Q: How does an antibody grip a mostly helical surface where acids and lysines sit among leucines and other nonpolar side chains? That is the problem posed by this site on actin-related protein 2/3 complex subunit 5 from Anaeramoeba flamelloides.

The target is: MSLSQFLENPPYESEPQEKQRIYEQVINSLSDTADNKMKDTCNNLDTDQQDALMRYIYKGLENCDSSLKLLKWHGVLSEVAGLGCIMRVMSEKRKRVL

The starting Fv is: VH: QVQLQESGPGLVKPSETLSLTCTVSGFIPIMYLLHWVRQAPGKGLEWLGVIGAFNYTEYNTPFTSRLTISVDTSKNQFSLKLSSVTAADTAVYYCARDSDGVMAHWGQGTLVTVSS VL: EIVLTQSPDFQSVTPKEKVTITCRASQSVDENLHWYQQKPDQSPKLLIKHADELESGIPSRFSGSGSGTDFTLTINSLEAEDAATYYCQQDDEFPLTFGQGTKLEIK

Structure prediction before any mutation:
Amino acid sequence: MSLSQFLENPPYESEPQEKQRIYEQVINSLSDTADNKMKDTCNNLDTDQQDALMRYIYKGLENCDSSLKLLKWHGVLSEVAGLGCIMRVMSEKRKRVL
Amino acid sequence: QVQLQESGPGLVKPSETLSLTCTVSGFIPIMYLLHWVRQAPGKGLEWLGVIGAFNYTEYNTPFTSRLTISVDTSKNQFSLKLSSVTAADTAVYYCARDSDGVMAHWGQGTLVTVSS
Amino acid sequence: EIVLTQSPDFQSVTPKEKVTITCRASQSVDENLHWYQQKPDQSPKLLIKHADELESGIPSRFSGSGSGTDFTLTINSLEAEDAATYYCQQDDEFPLTFGQGTKLEIK
């Protein structure tokens, strides 16, 4: 299952065990993506998918998972998606991926 | 236009704390990785550390006990503090911002001399 | 810590010649290797990112190649303004590290 498929229907309403399983798969997919493919990956996502990706990045950084990789993802996604993405993710508390 | 400018004292006494500020414009600091890099006279480049999202910091191994990097987004500034300096800390200090994950935008650098 | 070893340390070259600089990493860094140019009393300037991607505004005479542990920067017809020190840098893992530098001078 591709990263974009995981981001299409984020598990905001799922039980904690399902959230954890999908979270681990998303973090693994981000870790396996070459740095020079990150920009194209972000550009191929729609706004809802970009917001979901940012939620996973922030949760991964909070959990100290793959920190260098996720910091790179954060910078690339921020440039592609803009400040609006960050503001939406930080202000909507009900959409939790984990 | 993306701009970064280092500032601070040019001379610091041994055992004191070196404090530098990087003032930025043309971008929002929380959206990027912000690095400090230094270069001793006639020597190569040495990465010191980075600050990123939610004040996540990582420091080069020799500096973990002496180095603090912080950011003040309301002032568009980020800072370096290096404690207990010696003559070995004499260098030009650069701040840099990433683009596509790579350090692409650099300040002009500021020389700090530690008199022994 | 990943050590980057550049070769040569110094090279004096004639304008219009092809110049090749190498960078060897102590372990694989995949494509996470970048090249910088630094002229005297100036900041480093990014030339090549991710081993082979030319940065915007950099002349096409510069190119990069390699992956894993062995990387090459090529200047395909040296110009006088290319006299500088060149550094490779990896960001595959913390700490970020630079090569020791290669100084090019014009003969």

A: It has to cover nonpolar patches while accommodating the charges beside them. Every structure and change in binding here comes from prediction, not measurement. HC and LC mark the antibody's heavy and light chains, each numbered sequentially. Each candidate is built on and compared with the reference, the best design so far.

Q: What does HC S99G do in CDR-H3?

A: The start has no reliable placement on the target, so the serine's contacts are unknown. The substitution is expected to hurt. This candidate cannot be placed either, leaving the cause open.

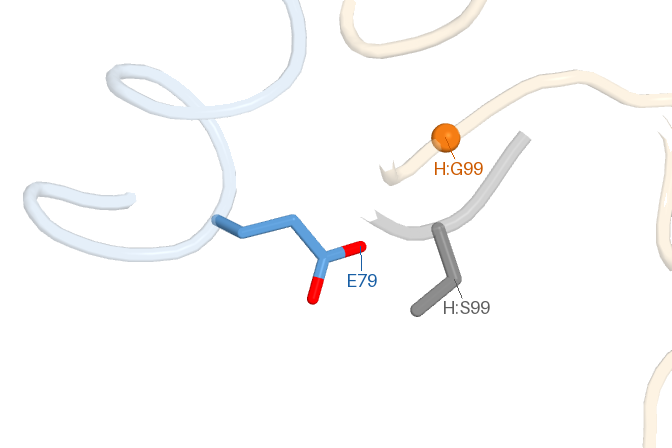
HC S99G is shown with target E79, with the old side chain gray, the new one orange and the target blue. Here and below, any dashes link polar atoms that lie close in one sampled model; a bond that most other predictions lack is treated as absent in the text.

Q: And LC D91E, a longer acid in CDR-L3?

A: The aspartate's partners are equally uncertain. The candidate is less likely to bind, by the model, and has no dependable pose to explain why.

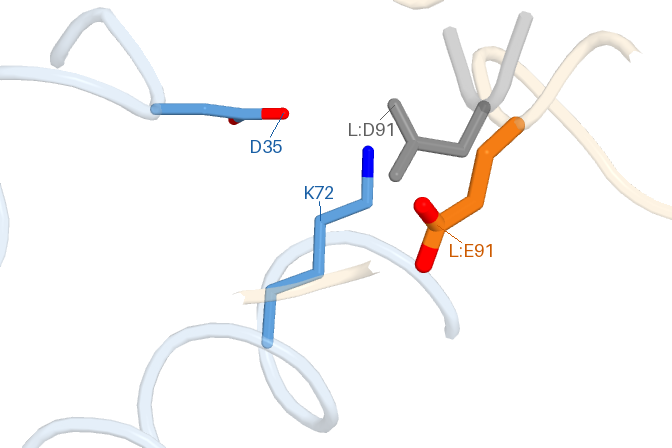
LC D91E is shown with target D35 and K72.

Q: What about HC G101W in CDR-H3?

A: This puts the largest side chain on a glycine whose contacts are unknown. It is expected to hurt. The pose remains unresolved, and the start stays the reference.

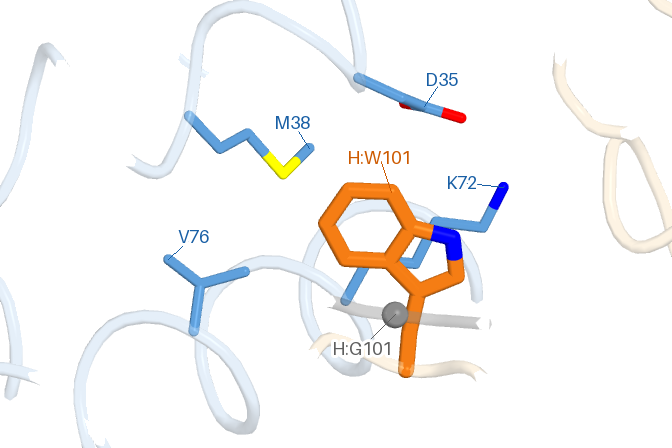
HC G101W is shown with target D35, M38, K72 and V76.

Q: How does HC F54L fare in CDR-H2?

A: The phenylalanine has no assignable partner. Leucine is expected to help greatly, and this candidate becomes the reference. A credible pose emerges, with HC L54 against target Y58. A smaller, branched hydrocarbon may fit beside that tyrosine better than a rigid ring.

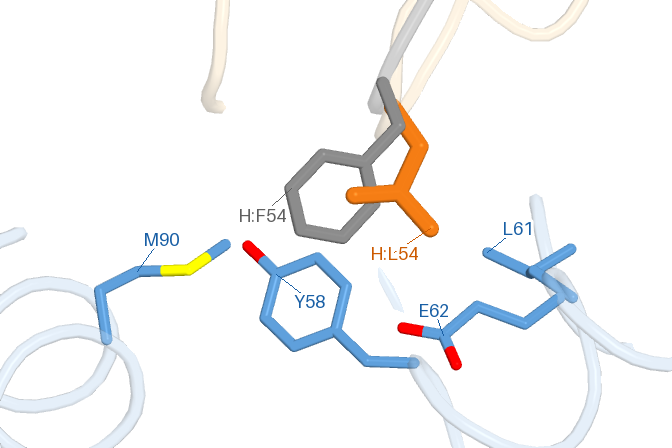
HC F54L is shown with target Y58, L61, E62 and M90.

Q: With that leucine in place, what does HC S99G do?

A: The serine now grazes target E79. Removing its side chain is again expected to hurt. Glycine only brushes target G75, V76 and E79, and HC D100 loses its salt bridge to target K39. Extra backbone freedom may unsettle the loop.

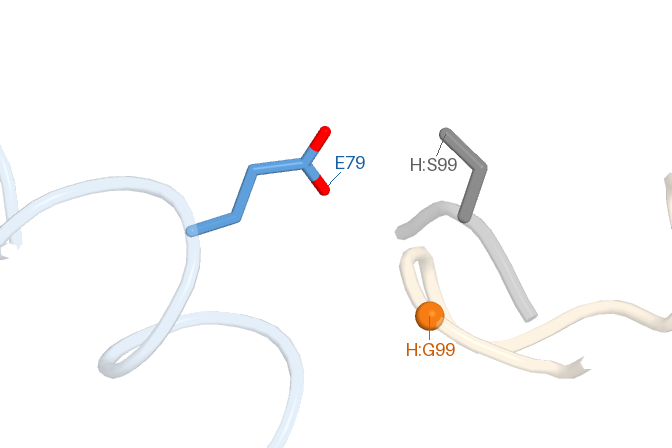
HC S99G appears beside target E79.

Q: What happens with LC D91G?

A: The aspartate lies against target K72, making a salt bridge and a backbone hydrogen bond, though it is also near the like charge of target D35. The candidate is far less likely to bind, by the model. Only the backbone bond survives. Elsewhere, HC M31 loses target G82, HC D100 its bridge to target K39, and LC H50 target N36. The charge pair with K72 probably steadies the wider interface.

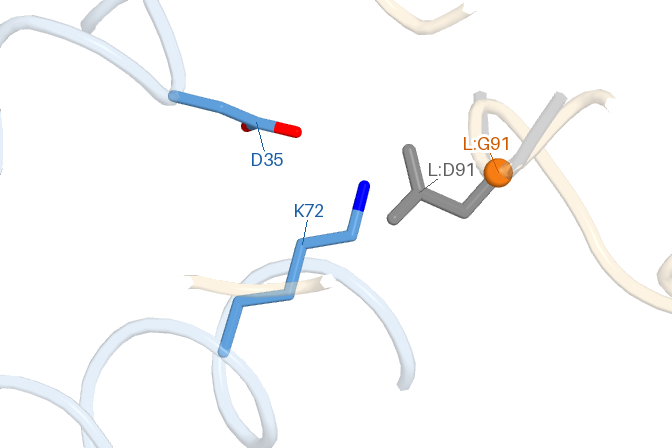
LC D91G is shown with target D35 and K72.

Q: And LC H50N in CDR-L2?

A: The histidine rests on target D35 and N36. Asparagine is expected to hurt badly. The antibody can no longer be placed with confidence, which suggests that the ring gives support a small amide cannot.

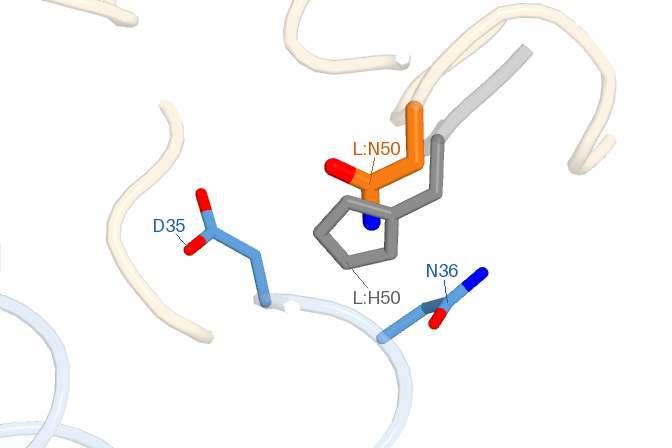
LC H50N is shown with target D35 and N36.

Q: What about LC N32D in CDR-L1?

A: The asparagine sits against target D35. With aspartate, the antibody is much less likely to bind, by the model. The shape hardly changes, but two negative charges are now neighbors, so repulsion is the likely cause.

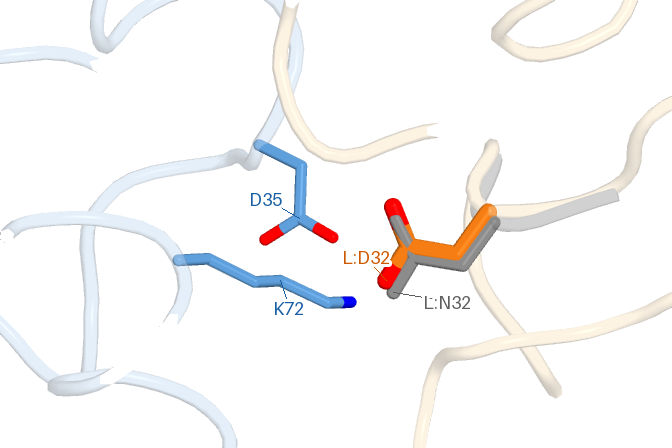
LC N32D is shown with target D35 and K72.

Q: How does HC A53F fare in CDR-H2?

A: The alanine touches target H74. Phenylalanine is expected to hurt severely. It keeps H74 and also reaches target Y58, so lost contact is not the explanation. The ring may be too bulky for this space.

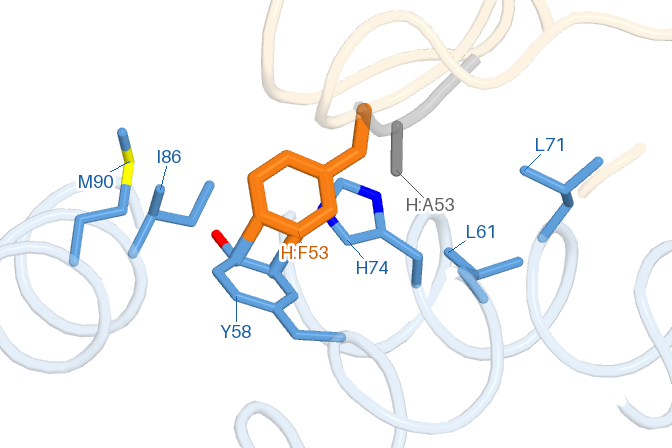
HC A53F is shown among target residues including Y58, L61, L71 and H74.

Q: What does LC D92A do in CDR-L3?

A: This aspartate only skims target L68 and K72. The substitution is expected to hurt. Alanine retains just the faint contact with L68, so the acid may have offered some longer-range attraction to the lysine.

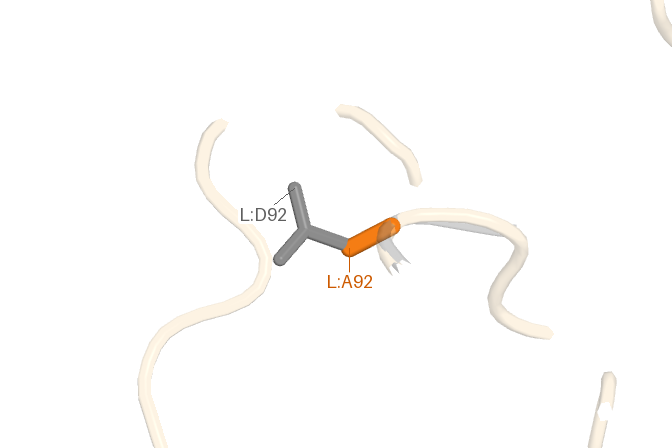
LC D92A is shown with no target residue near enough to draw.

Q: And LC N32F?

A: This replaces the amide lying against target D35 with a ring. The candidate is about as likely to bind, by the model, and is not kept. Its pose differs, with the phenylalanine against target K93 and R96, so it says little about how a ring would suit the original spot.

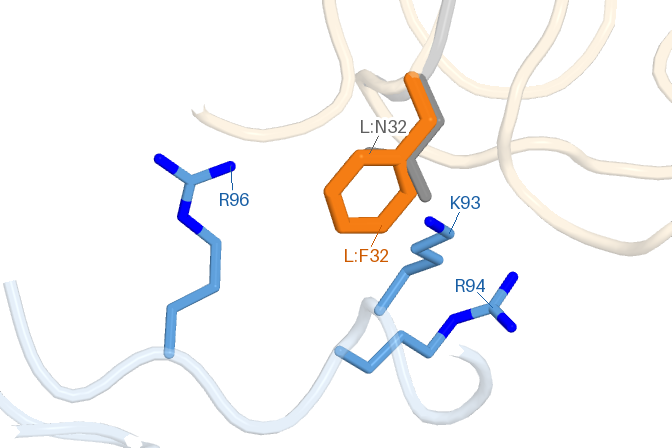
LC N32F is shown with target K93, R94 and R96, with the old binder laid onto the new pose.

Q: What comes of LC D91W?

A: The aspartate is the salt-bridge partner of target K72. Tryptophan is expected to hurt greatly, and no trustworthy pose remains. Since glycine also fares badly, the missing charge is a plausible shared cause. The glutamate result, though from the starting design, hints that length matters too.

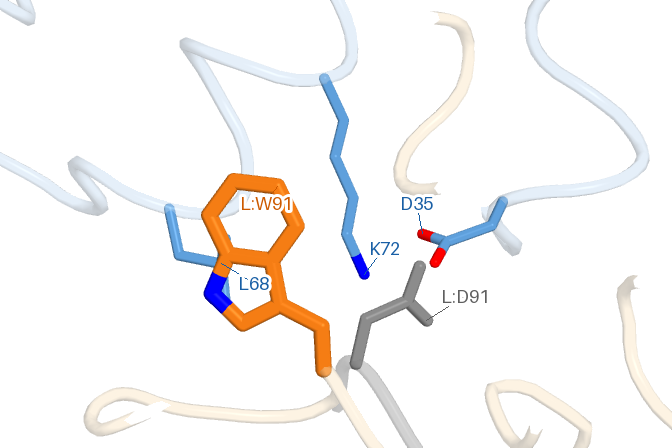
LC D91W is shown with target D35, L68 and K72.

Q: And LC D92P next door?

A: The aspartate has only glancing contact with target L68 and K72. With proline, the antibody is far less likely to bind, by the model, and its placement becomes uncertain. The penalty exceeds alanine's, perhaps because proline both removes the charge and constrains the backbone beside LC D91.

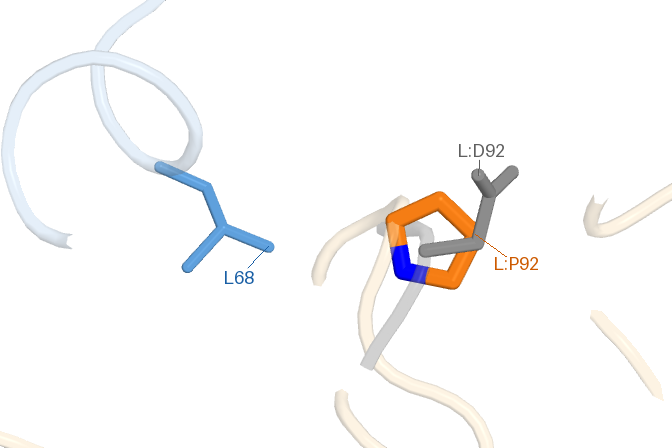
LC D92P is shown with target L68.

Q: What does LC L96F do in the same loop?

A: The leucine makes no consistent contact with the target. Phenylalanine is expected to help, and joins HC F54L in the reference. The ring reaches target L68, plausibly covering nonpolar surface that leucine misses.

The heavy chain's contacts shift too. HC M31 gains a backbone hydrogen bond to target S78 and contact with target I86, while HC S99 hydrogen-bonds to target E79. HC I28 leaves target L83, and HC D100 loses both its bridge to target K39 and its like-charge approach to E79. That bridge therefore seems dispensable.

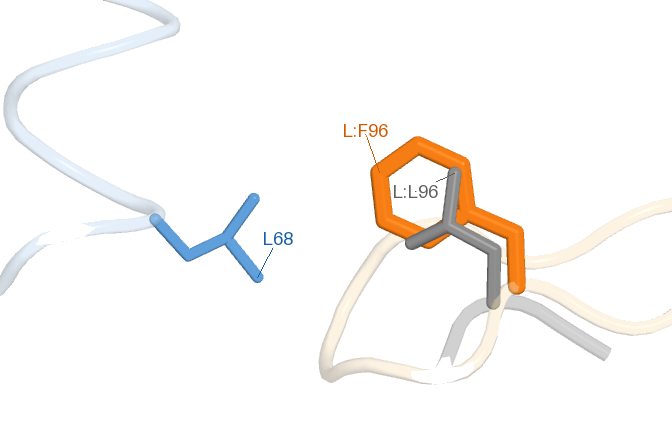
LC L96F is shown with target L68.

Q: How about HC A53V?

A: The alanine still rests on target H74. Valine is expected to hurt. It keeps H74 and adds target Y58, and HC I28 regains target L83. As with phenylalanine, extra contact brings no benefit, which suggests that this position has room only for something small.

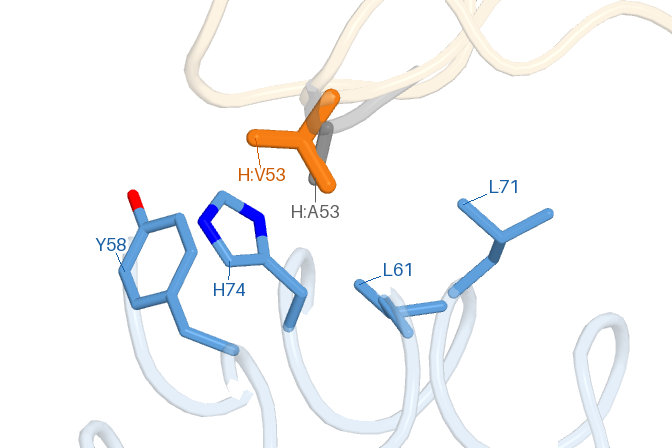
HC A53V is shown with target Y58, L61, L71 and H74.

Q: What happens with HC Y56K in CDR-H2?

A: The tyrosine lies against target S67 and L71. The candidate is far more likely to bind, by the model, and becomes the reference. Lysine keeps L71, lies along target L61 and hydrogen-bonds to that residue's backbone, while HC L33 gains contact with target K72. Both parts of lysine probably serve here: its hydrocarbon stem suits the leucines, and its amine can donate to a backbone carbonyl.

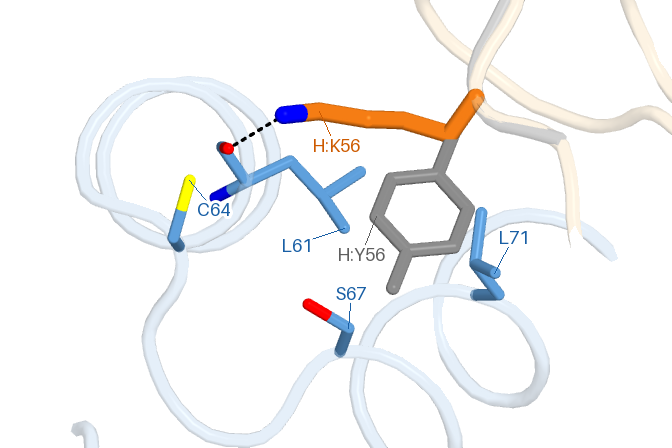
HC Y56K is shown with target L61, C64, S67 and L71.

Q: And HC G101S in CDR-H3?

A: The glycine lightly touches target K72 and V76. Serine is expected to make little difference, so the reference stands. It sits more firmly against K72 without evident gain. A small side chain seems tolerated here, whereas tryptophan is disfavored in the starting design.

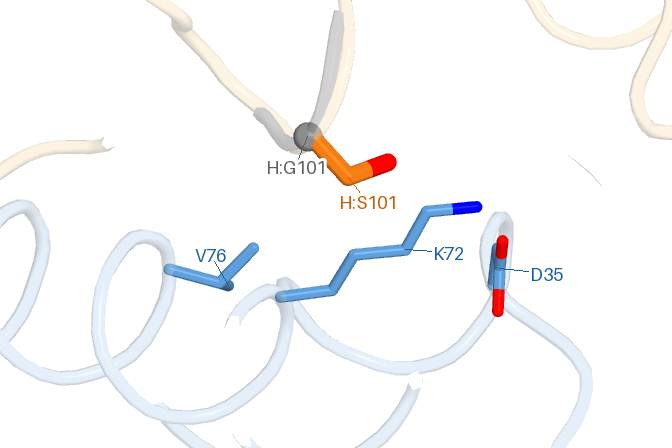
HC G101S is shown with target D35, K72 and V76.

Q: Which design comes out best overall?

A: The one carrying HC F54L/Y56K and LC L96F. It is far more likely to bind than the start, by the model, and its interface is confidently predicted.

Its sequence is: VH: QVQLQESGPGLVKPSETLSLTCTVSGFIPIMYLLHWVRQAPGKGLEWLGVIGALNKTEYNTPFTSRLTISVDTSKNQFSLKLSSVTAADTAVYYCARDSDGVMAHWGQGTLVTVSS VL: EIVLTQSPDFQSVTPKEKVTITCRASQSVDENLHWYQQKPDQSPKLLIKHADELESGIPSRFSGSGSGTDFTLTINSLEAEDAATYYCQQDDEFPFTFGQGTKLEIK

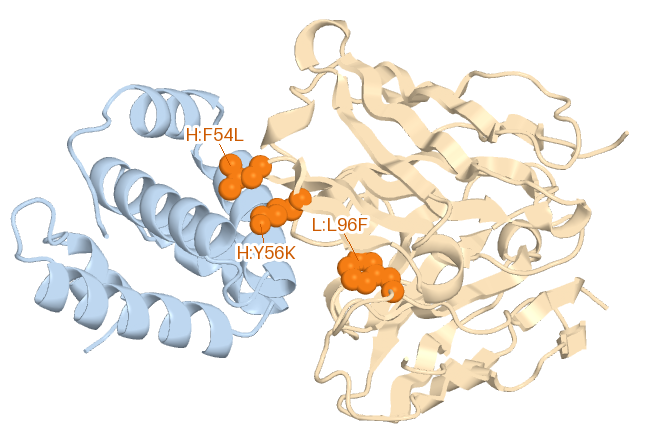
The whole complex shows the target in pale blue and the binder in pale orange, with the HC F54L/Y56K and LC L96F side chains as orange spheres.

Q: So what does this target want from a binder?

A: The predictions favor well-fitted nonpolar contact. That means leucine at HC 54 against target Y58, L61 and E62, a small alanine at HC 53 against target H74, and lysine at HC 56 to span target L61 and L71 and bond to the backbone. The rings of LC F94 and F96 cover target L68, while HC M31 lies across target S78, G82, L83 and I86.

They also favor matched polar partners. A short acid at LC 91 pairs with target K72, and HC R97 and S99 meet target E79 with a salt bridge and a hydrogen bond. A neutral asparagine at LC 32 suits target D35, histidine at LC 50 suits target N36, and aspartate is preferred at LC 92.

They disfavor an acid at LC 32, added bulk at HC 53, tryptophan at HC 101, glycine at HC 99, proline at LC 92 and loss of the charge pair with target K72. Added contact is expected to help only where the side chain's size and chemistry suit its surroundings.